Mutations in a nanobody designed against bacterial ribosomal protein bL21

The starting design was a nanobody that laid its CDR3 loop along a strand of its target, the bacterial large ribosomal subunit protein bL21. All structures here were computed, and the binding outcomes are predictions drawn from them rather than measurements.

Target sequence: MYAIIETGGKQLKVEEGQSIYVEKVDAADGENVTFDKVLVVGGDETKVGAPYVDGATVTASVDKQGRQQKITVFKYKPKKNYKRKQGHRQPYTKLTVDKINA

Starting nanobody: EVQLLESGGGEVQPGGSLRLSCAASGFTINDNDMSWYRQAPGKQREWVSTITDKGYTNYAESVKGRFTISRDNAKNTLYLQMSSLRAEDTAVYYCARDDDDPGVPPYSVVKKVWGQGTLVTVKP

Modelled complex:
């Protein structure tokens, strides 16, 4: 059984037990988080929302808060022939998908 | 080289107990998110339990109250204590480690590194 959830304006297909990265959720490590914007619940019987499946939720647990590893953007200036690193690290929350409630 | 070696599987009667072990090499168990999965004959692999690097535990609804995930840092080993076993618990059980990639874009599923599995048979 899977669900397609909407969070942070993005869609993500999840299954129970998966670890996922999402845009930062303001919650403590070990805390439960509930996603109520469920677009699809798939399995033996598939439910498609209009836009959301009524009564469906996905419960997850916060693993950790963090920031993505810095993406190295090359600001290469040929006459100087050197690299300048430009930091850009998006905050994220790592979650474990505990239960798909359909 | 990262390796996960499961053991402790076998035959048990309904209502019985088993403890599965997963010996890890090439990394430290307690620094990683670890999980158990299982695959019954003709079924898709399904999640059983997770223990995070911080020690938080989560369980699939079908095993809550019967199974306990734990770890031993000194032995670098992950455990699954199974109790009140039922015929539907018959499966190959797999140990897994999250393969975190800090460069992965947001809104993505974390990949797993898998062990080879250990067979648990609950006889009728």
């Amino acid at each position: 059984m899977y669900a397609i959830i909407e969070t942070g304006g993005k869609q993500l297909k999840v299954e129970e037990g998966q670890s996922i990265y999402v845009e930062k959720v303001d919650a403590a490590d070990g805390e439960n988080v509930t996603f109520d914007k469920v677009l699809v619940v798939g399995g033996d019987e598939t439910k498609v929302g209009a836009p959301y499946v009524d009564g469906a939720t996905v419960t997850a647990s916060v693993d950790k808060q963090g920031r993505q590893q810095k993406i190295t953007v090359f600001k290469y200036k040929p006459k100087k022939n050197y690299k300048r690193k430009q930091g850009h690290r998006q905050p994220y929350t790592k979650l474990t998908v505990d239960k798909i409630n359909a | 080289e990262v390796q996960l070696l499961e053991s402790g599987g076998g035959e048990v009667q309904p209502g019985g107990s088993l403890r599965l072990s997963c010996a890890a090499s090439g990394f430290t168990i307690n620094d990683n998110d670890m999980s158990w999965y299982r695959q019954a004959p003709g079924k898709q692999r399904e999640w059983v339990s997770t223990i995070t690097d911080k020690g938080y535990t989560n369980y699939a609804e079908s095993v809550k109250g019967r199974f306990t995930i734990s770890r031993d840092n000194a032995k670098n080993t992950l455990y699954l204590q199974m109790s009140s076993l039922r015929a539907e618990d018959t499966a190959v059980y797999y140990c897994a480690r999250d393969d975190d990639d800090p460069g992965v874009p947001p809104y993505s599923v974390v990949k797993k590194v898998w062990g080879q599995g250990t067979l648990v048979t609950v006889k009728p």

Residues are numbered sequentially along each chain, not by an antibody scheme. In CDR3, Y107 and S108 made backbone hydrogen bonds with target Y21, and V110 did so with target S19. Binder D33, D98 and D100 formed salt bridges with target K94, although binder D33, D53 and D98 also lay near the like-charged target D63. CDR2 rested against target D29, G30, D63 and D98, while the framework met target E16, G17 and K99.

The first variant was Y56R/N58D/Y107F. In CDR2, Y56 had touched target D29 and G30, and N58 target D98. Y107 had nestled against target T7, G8, K10, V22 and E23, with a hydrogen bond to E23. The variant scored far below the starting design and could not be placed reliably. Losing the tyrosine hydroxyls or setting an acid beside target D98 may have contributed, but the effects could not be separated.

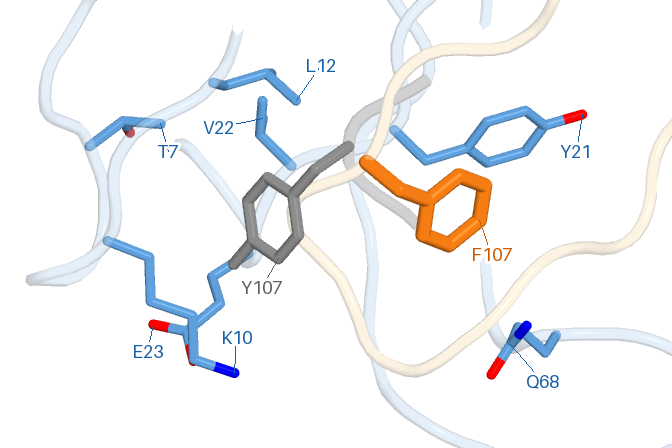
Y107F near target T7, K10, Y21 and E23, with the old side chain gray, the new one orange and target residues blue. Each close-up shows one of several predicted models, with close polar atoms joined by dashes; only those that persist from model to model count as bonds in the text.

G103Q added a side chain to a CDR3 glycine that only grazed target Q69. Predicted binding was essentially unchanged, and the mutation was not kept. The glutamine lay against target I71 and made a backbone hydrogen bond to target Q68, apparently without net benefit.

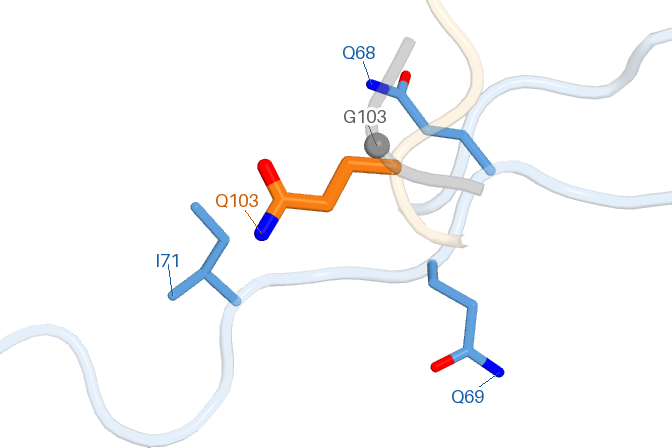
G103Q with target Q68, Q69 and I71.

D33I/V104K/V109I changed the CDR1 aspartate paired with target K94, a valine touching target Y21 and Q68, and another resting on target Q18. It ranked far lower than the starting design. No dependable binding arrangement emerged, so contacts could not explain the loss.

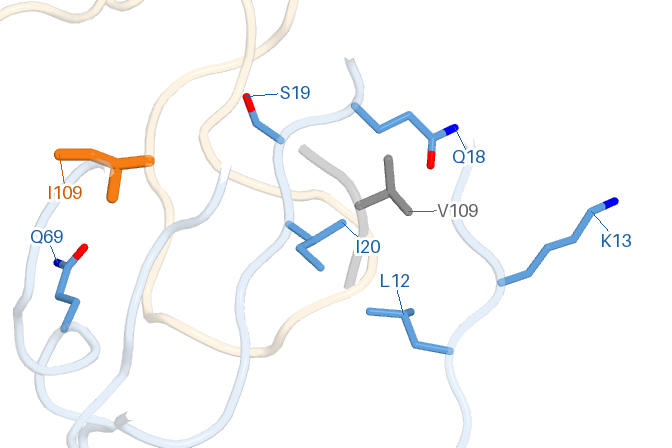
V109I laid onto the earlier design's pose, near target Q18, S19 and I20.

K54N/N58T/P106H replaced the lysine bridged to target D29, the asparagine on target D98 and a CDR3 proline that brushed target Y21 and Q68. This variant was expected to be a much weaker binder. Its position on the target was uncertain, and no single mutation could be blamed.

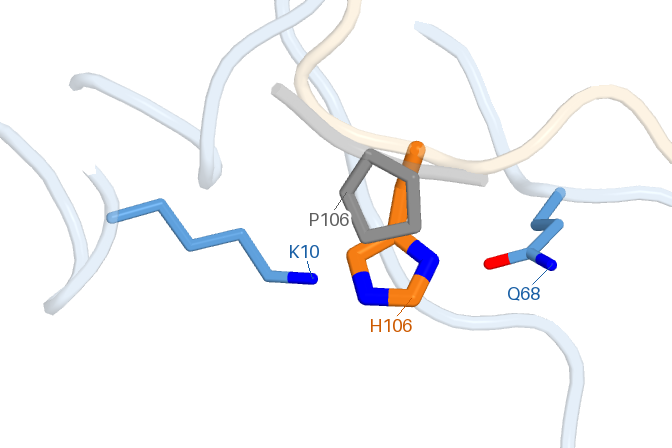
P106H with target K10 and Q68.

D33E/D101S/Y107R lengthened the acid beside target K94, replaced an aspartate in faint contact with target Y21, and exchanged the tyrosine lying by target K10 and E23. Predicted binding was greatly reduced, with no well-defined complex. Arginine may have been unwelcome near target K10, though it was not tested alone.

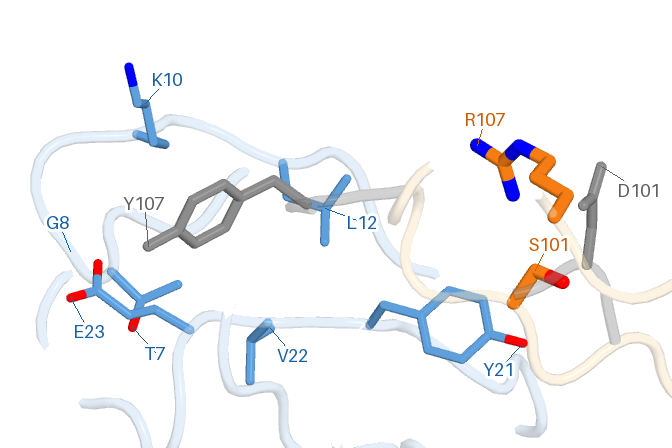
Y107R and D101S laid onto the earlier design's pose, near target K10, Y21 and E23.

K54Y/D100Y/Y107L altered the lysine paired with target D29 and the tyrosine by target K10 and E23, along with D100, which had hydrogen-bonded to target Y21 and bridged to target K64 and K94. It scored far below the starting design and had no trustworthy placement. Removing charge pairs and an aromatic ring together was plausibly too much.

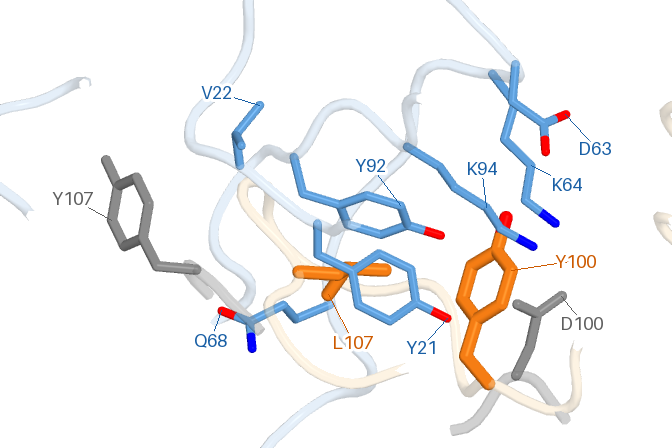
Y107L and D100Y laid onto the earlier design's pose, near target Y21, K64 and K94.

D100Y alone replaced that partner of target Y21, K64 and K94. The modelled interface deteriorated. The tyrosine still leaned on target Y21, but the hydrogen bond and salt bridges were gone, suggesting that a carboxylate suited this lysine-rich spot better than a ring.

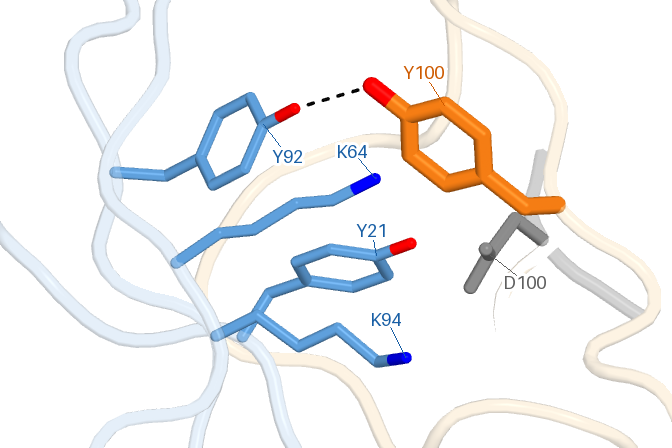
D100Y with target Y21, K64, Y92 and K94.

V110A shortened the valine that covered target S19, I20 and Y21. It ranked lower than the starting design. Alanine kept the backbone bond to target S19 but no longer reached I20, and binder V104 lost contact with target Y21. Looser packing along the strand was the likely cost in this background.

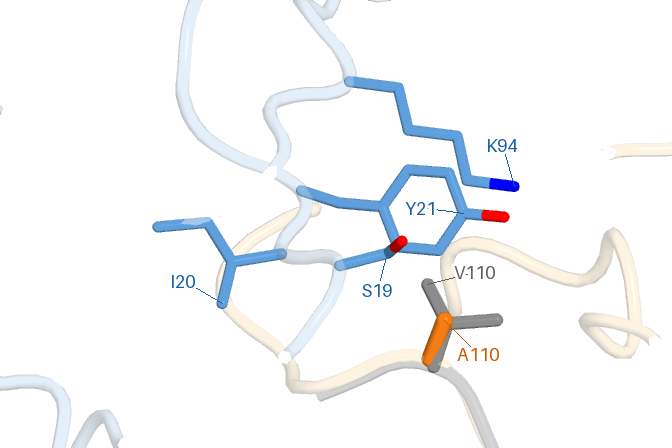
V110A with target S19, I20, Y21 and K94.

N58S trimmed the CDR2 asparagine that rested on target D98. Predicted binding improved, making this the best design so far and the basis for what followed. Serine hydrogen-bonded to target D98, probably because its short side chain placed a hydroxyl well for the carboxylate. The gain came even though binder V110 lost its contact with target I20.

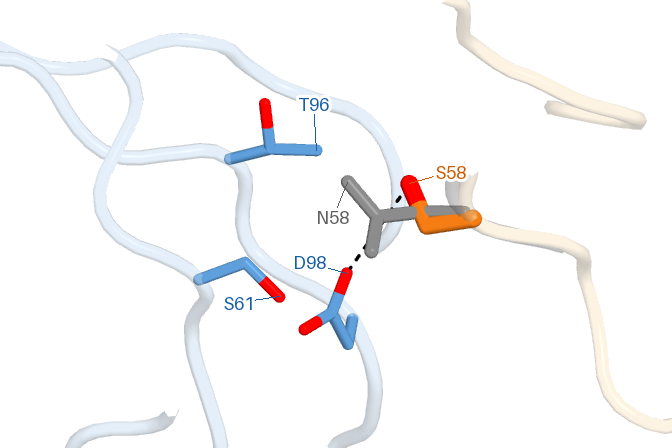
N58S with target S61, T96 and D98.

S108T added a methyl group to a residue paired through its backbone with target Y21. The variant scored far below the N58S design. The pairing survived, but binder P102 lost its backbone bond and packing with target Q69, and binder K54 no longer lay against target D29. The branched side chain may have shifted CDR3 in this particular sequence context.

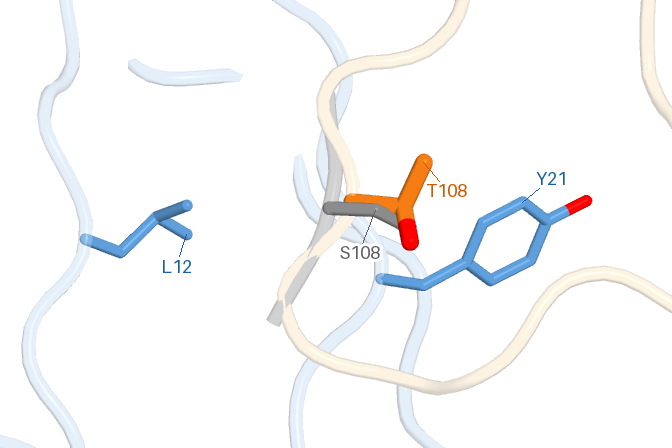
S108T with target L12 and Y21.

D33T/G103R/S108T combined the same mutation opposite target Y21 with changes to the aspartate near target D63 and K94 and the glycine skimming target Q68 and Q69. It scored above the N58S design, and all three mutations were carried forward. T33 made only glancing contact, R103 had no consistent partner, T108 kept the backbone pairing, and binder D100 lost its bridge to target K64. Relief of repulsion from target D63 may have outweighed the bridge that position 33 gave up, but that mutation was not isolated. The contacts did not explain why T108 was now tolerated.

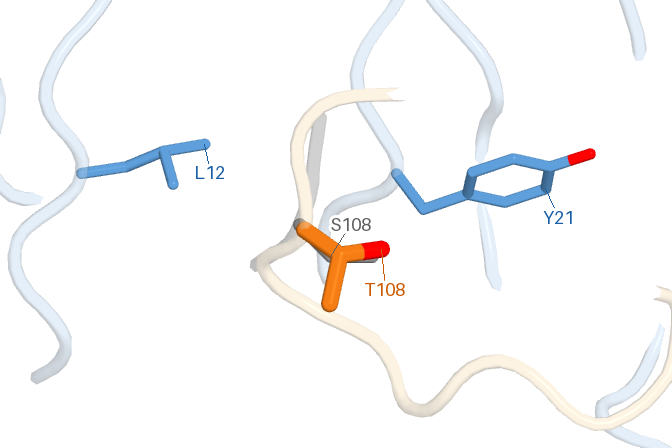
S108T in the triple variant, with target L12 and Y21.

T108H put a ring at the position paired with target Y21. It ranked about level with the best design so far, so threonine stayed. Histidine preserved the backbone bond and added packing against target Y21, which evidently counted for little.

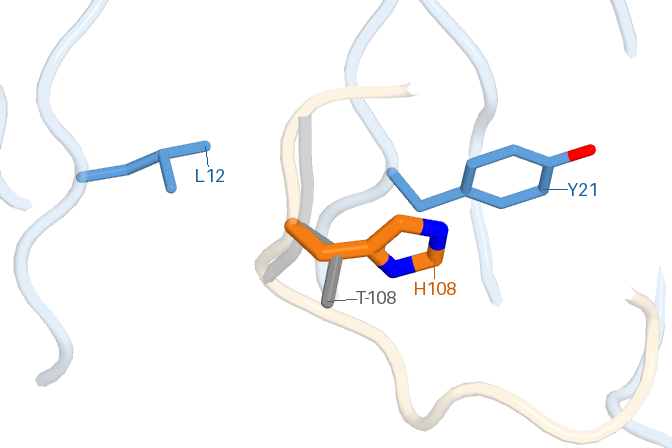
T108H with target L12 and Y21.

V110A was then tried in the new background, where the valine touched target S19 and Y21. Predicted binding was about the same, and valine was retained. Alanine maintained those contacts and the backbone bond, while binder D100 regained its bridge to target K64. With the contact to target I20 already absent, shortening the side chain perhaps had less to take away.

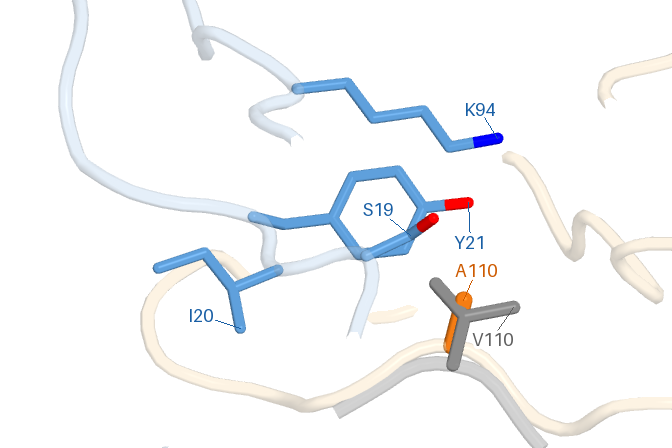
V110A beside target S19, I20 and Y21.

P106L replaced the CDR3 proline that now sat against target Q68. The modelled interface improved, and this became the best design so far. Leucine lay against target E23, binder D101 gained a backbone hydrogen bond to target Y21, and binder D53 formed a salt bridge with target K64. Releasing the proline's constraint may have let the loop settle, while the longer side chain reached new surface.

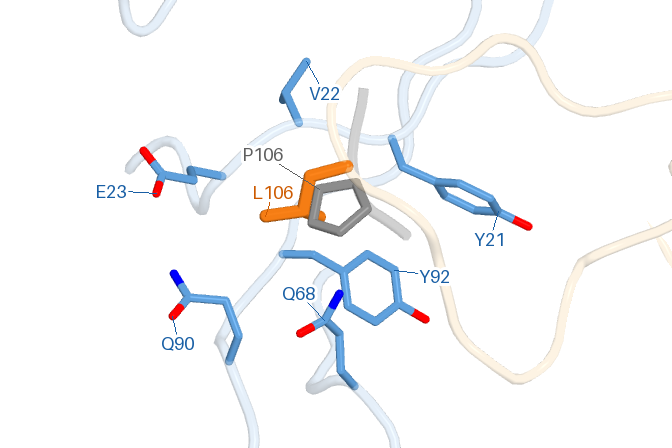
P106L with target Y21, E23, Q68 and Y92.

I29L/T33N/V104P changed a CDR1 isoleucine with no lasting target contact, the threonine lightly touching target S19, D63 and K94, and the valine against target Y21, Q68 and Y92. It was expected to be a weaker binder than the P106L design and was set aside. L29 still had no regular partner, N33 hydrogen-bonded to target D63, and P104 kept the valine's contacts. Binder D53 lost its bridge to target K64 while D100 gained one, and such mixed exchanges offered no clear explanation.

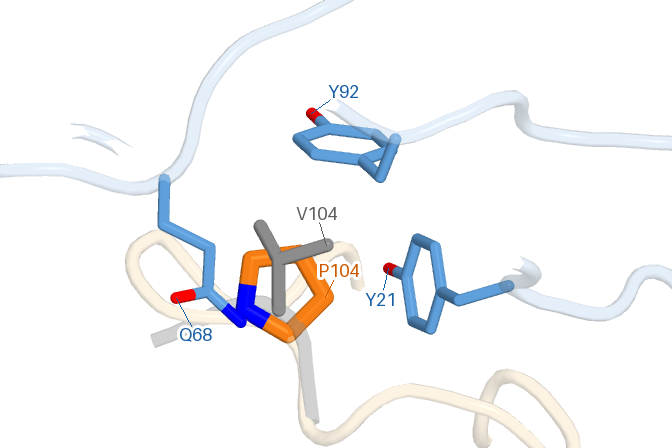
V104P with target Y21, Q68 and Y92.

T33D/Y107T/V110A restored the acid near target D63 and K94, shrank the tyrosine spanning target T7, G8, K10, V22 and E23, and shortened the valine on target S19 and Y21. Predicted binding was sharply reduced. D33 recovered its bridge to target K94 but again lay close to D63. T107 kept its backbone bond but packed only against target K10 and L12, and binder S58 lost its hydrogen bond to target D98. A110 retained the valine's contacts, leaving the missing ring and renewed repulsion as the likelier causes.

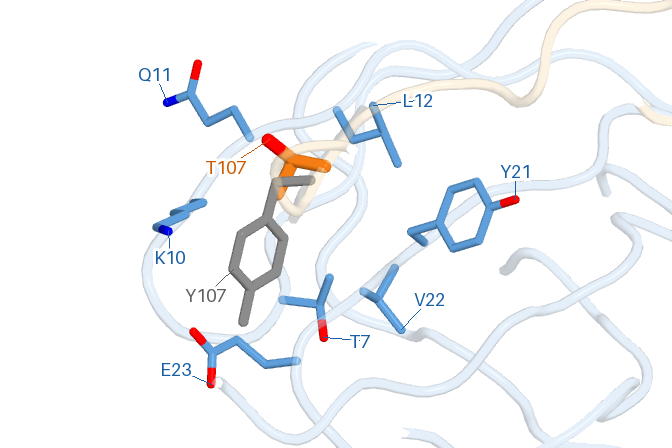
Y107T with target K10, L12, Y21 and E23.

The best design overall carried D33T/N58S/G103R/P106L/S108T. It ranked far higher than the starting design, with a confidently predicted interface.

Final nanobody: EVQLLESGGGEVQPGGSLRLSCAASGFTINDNTMSWYRQAPGKQREWVSTITDKGYTSYAESVKGRFTISRDNAKNTLYLQMSSLRAEDTAVYYCARDDDDPRVPLYTVVKKVWGQGTLVTVKP

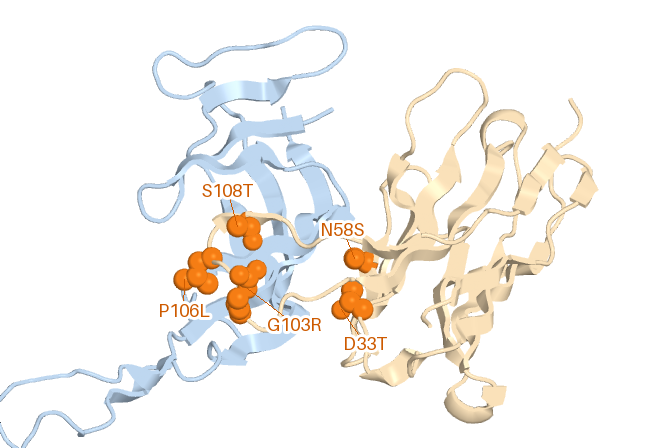
The final complex, with the target pale blue, the binder pale orange and side chains that differ from the start as orange spheres.

The predictions favored a binder whose CDR3 positions 107, 108 and 110 paired through the backbone with target Y21 and S19. Tyrosine at 107 covered a broad patch, and every variant lacking it ranked far lower, though each carried other mutations too. Single mutations supported aspartate over tyrosine at 100 beside target K94, serine at 58 to hydrogen-bond with target D98, and leucine over proline at 106 beside target E23. Valine was the safer choice at 110, since alanine was at best neutral.

More tentatively, the predictions favored a small neutral residue such as threonine at 33, rather than another acid near target D63, and keeping binder K54 and Y56 against target D29. They argued against stripping the ring from 107 or the charge from 100, and against introducing S108T without the mutations at 33 and 103 that accompanied it.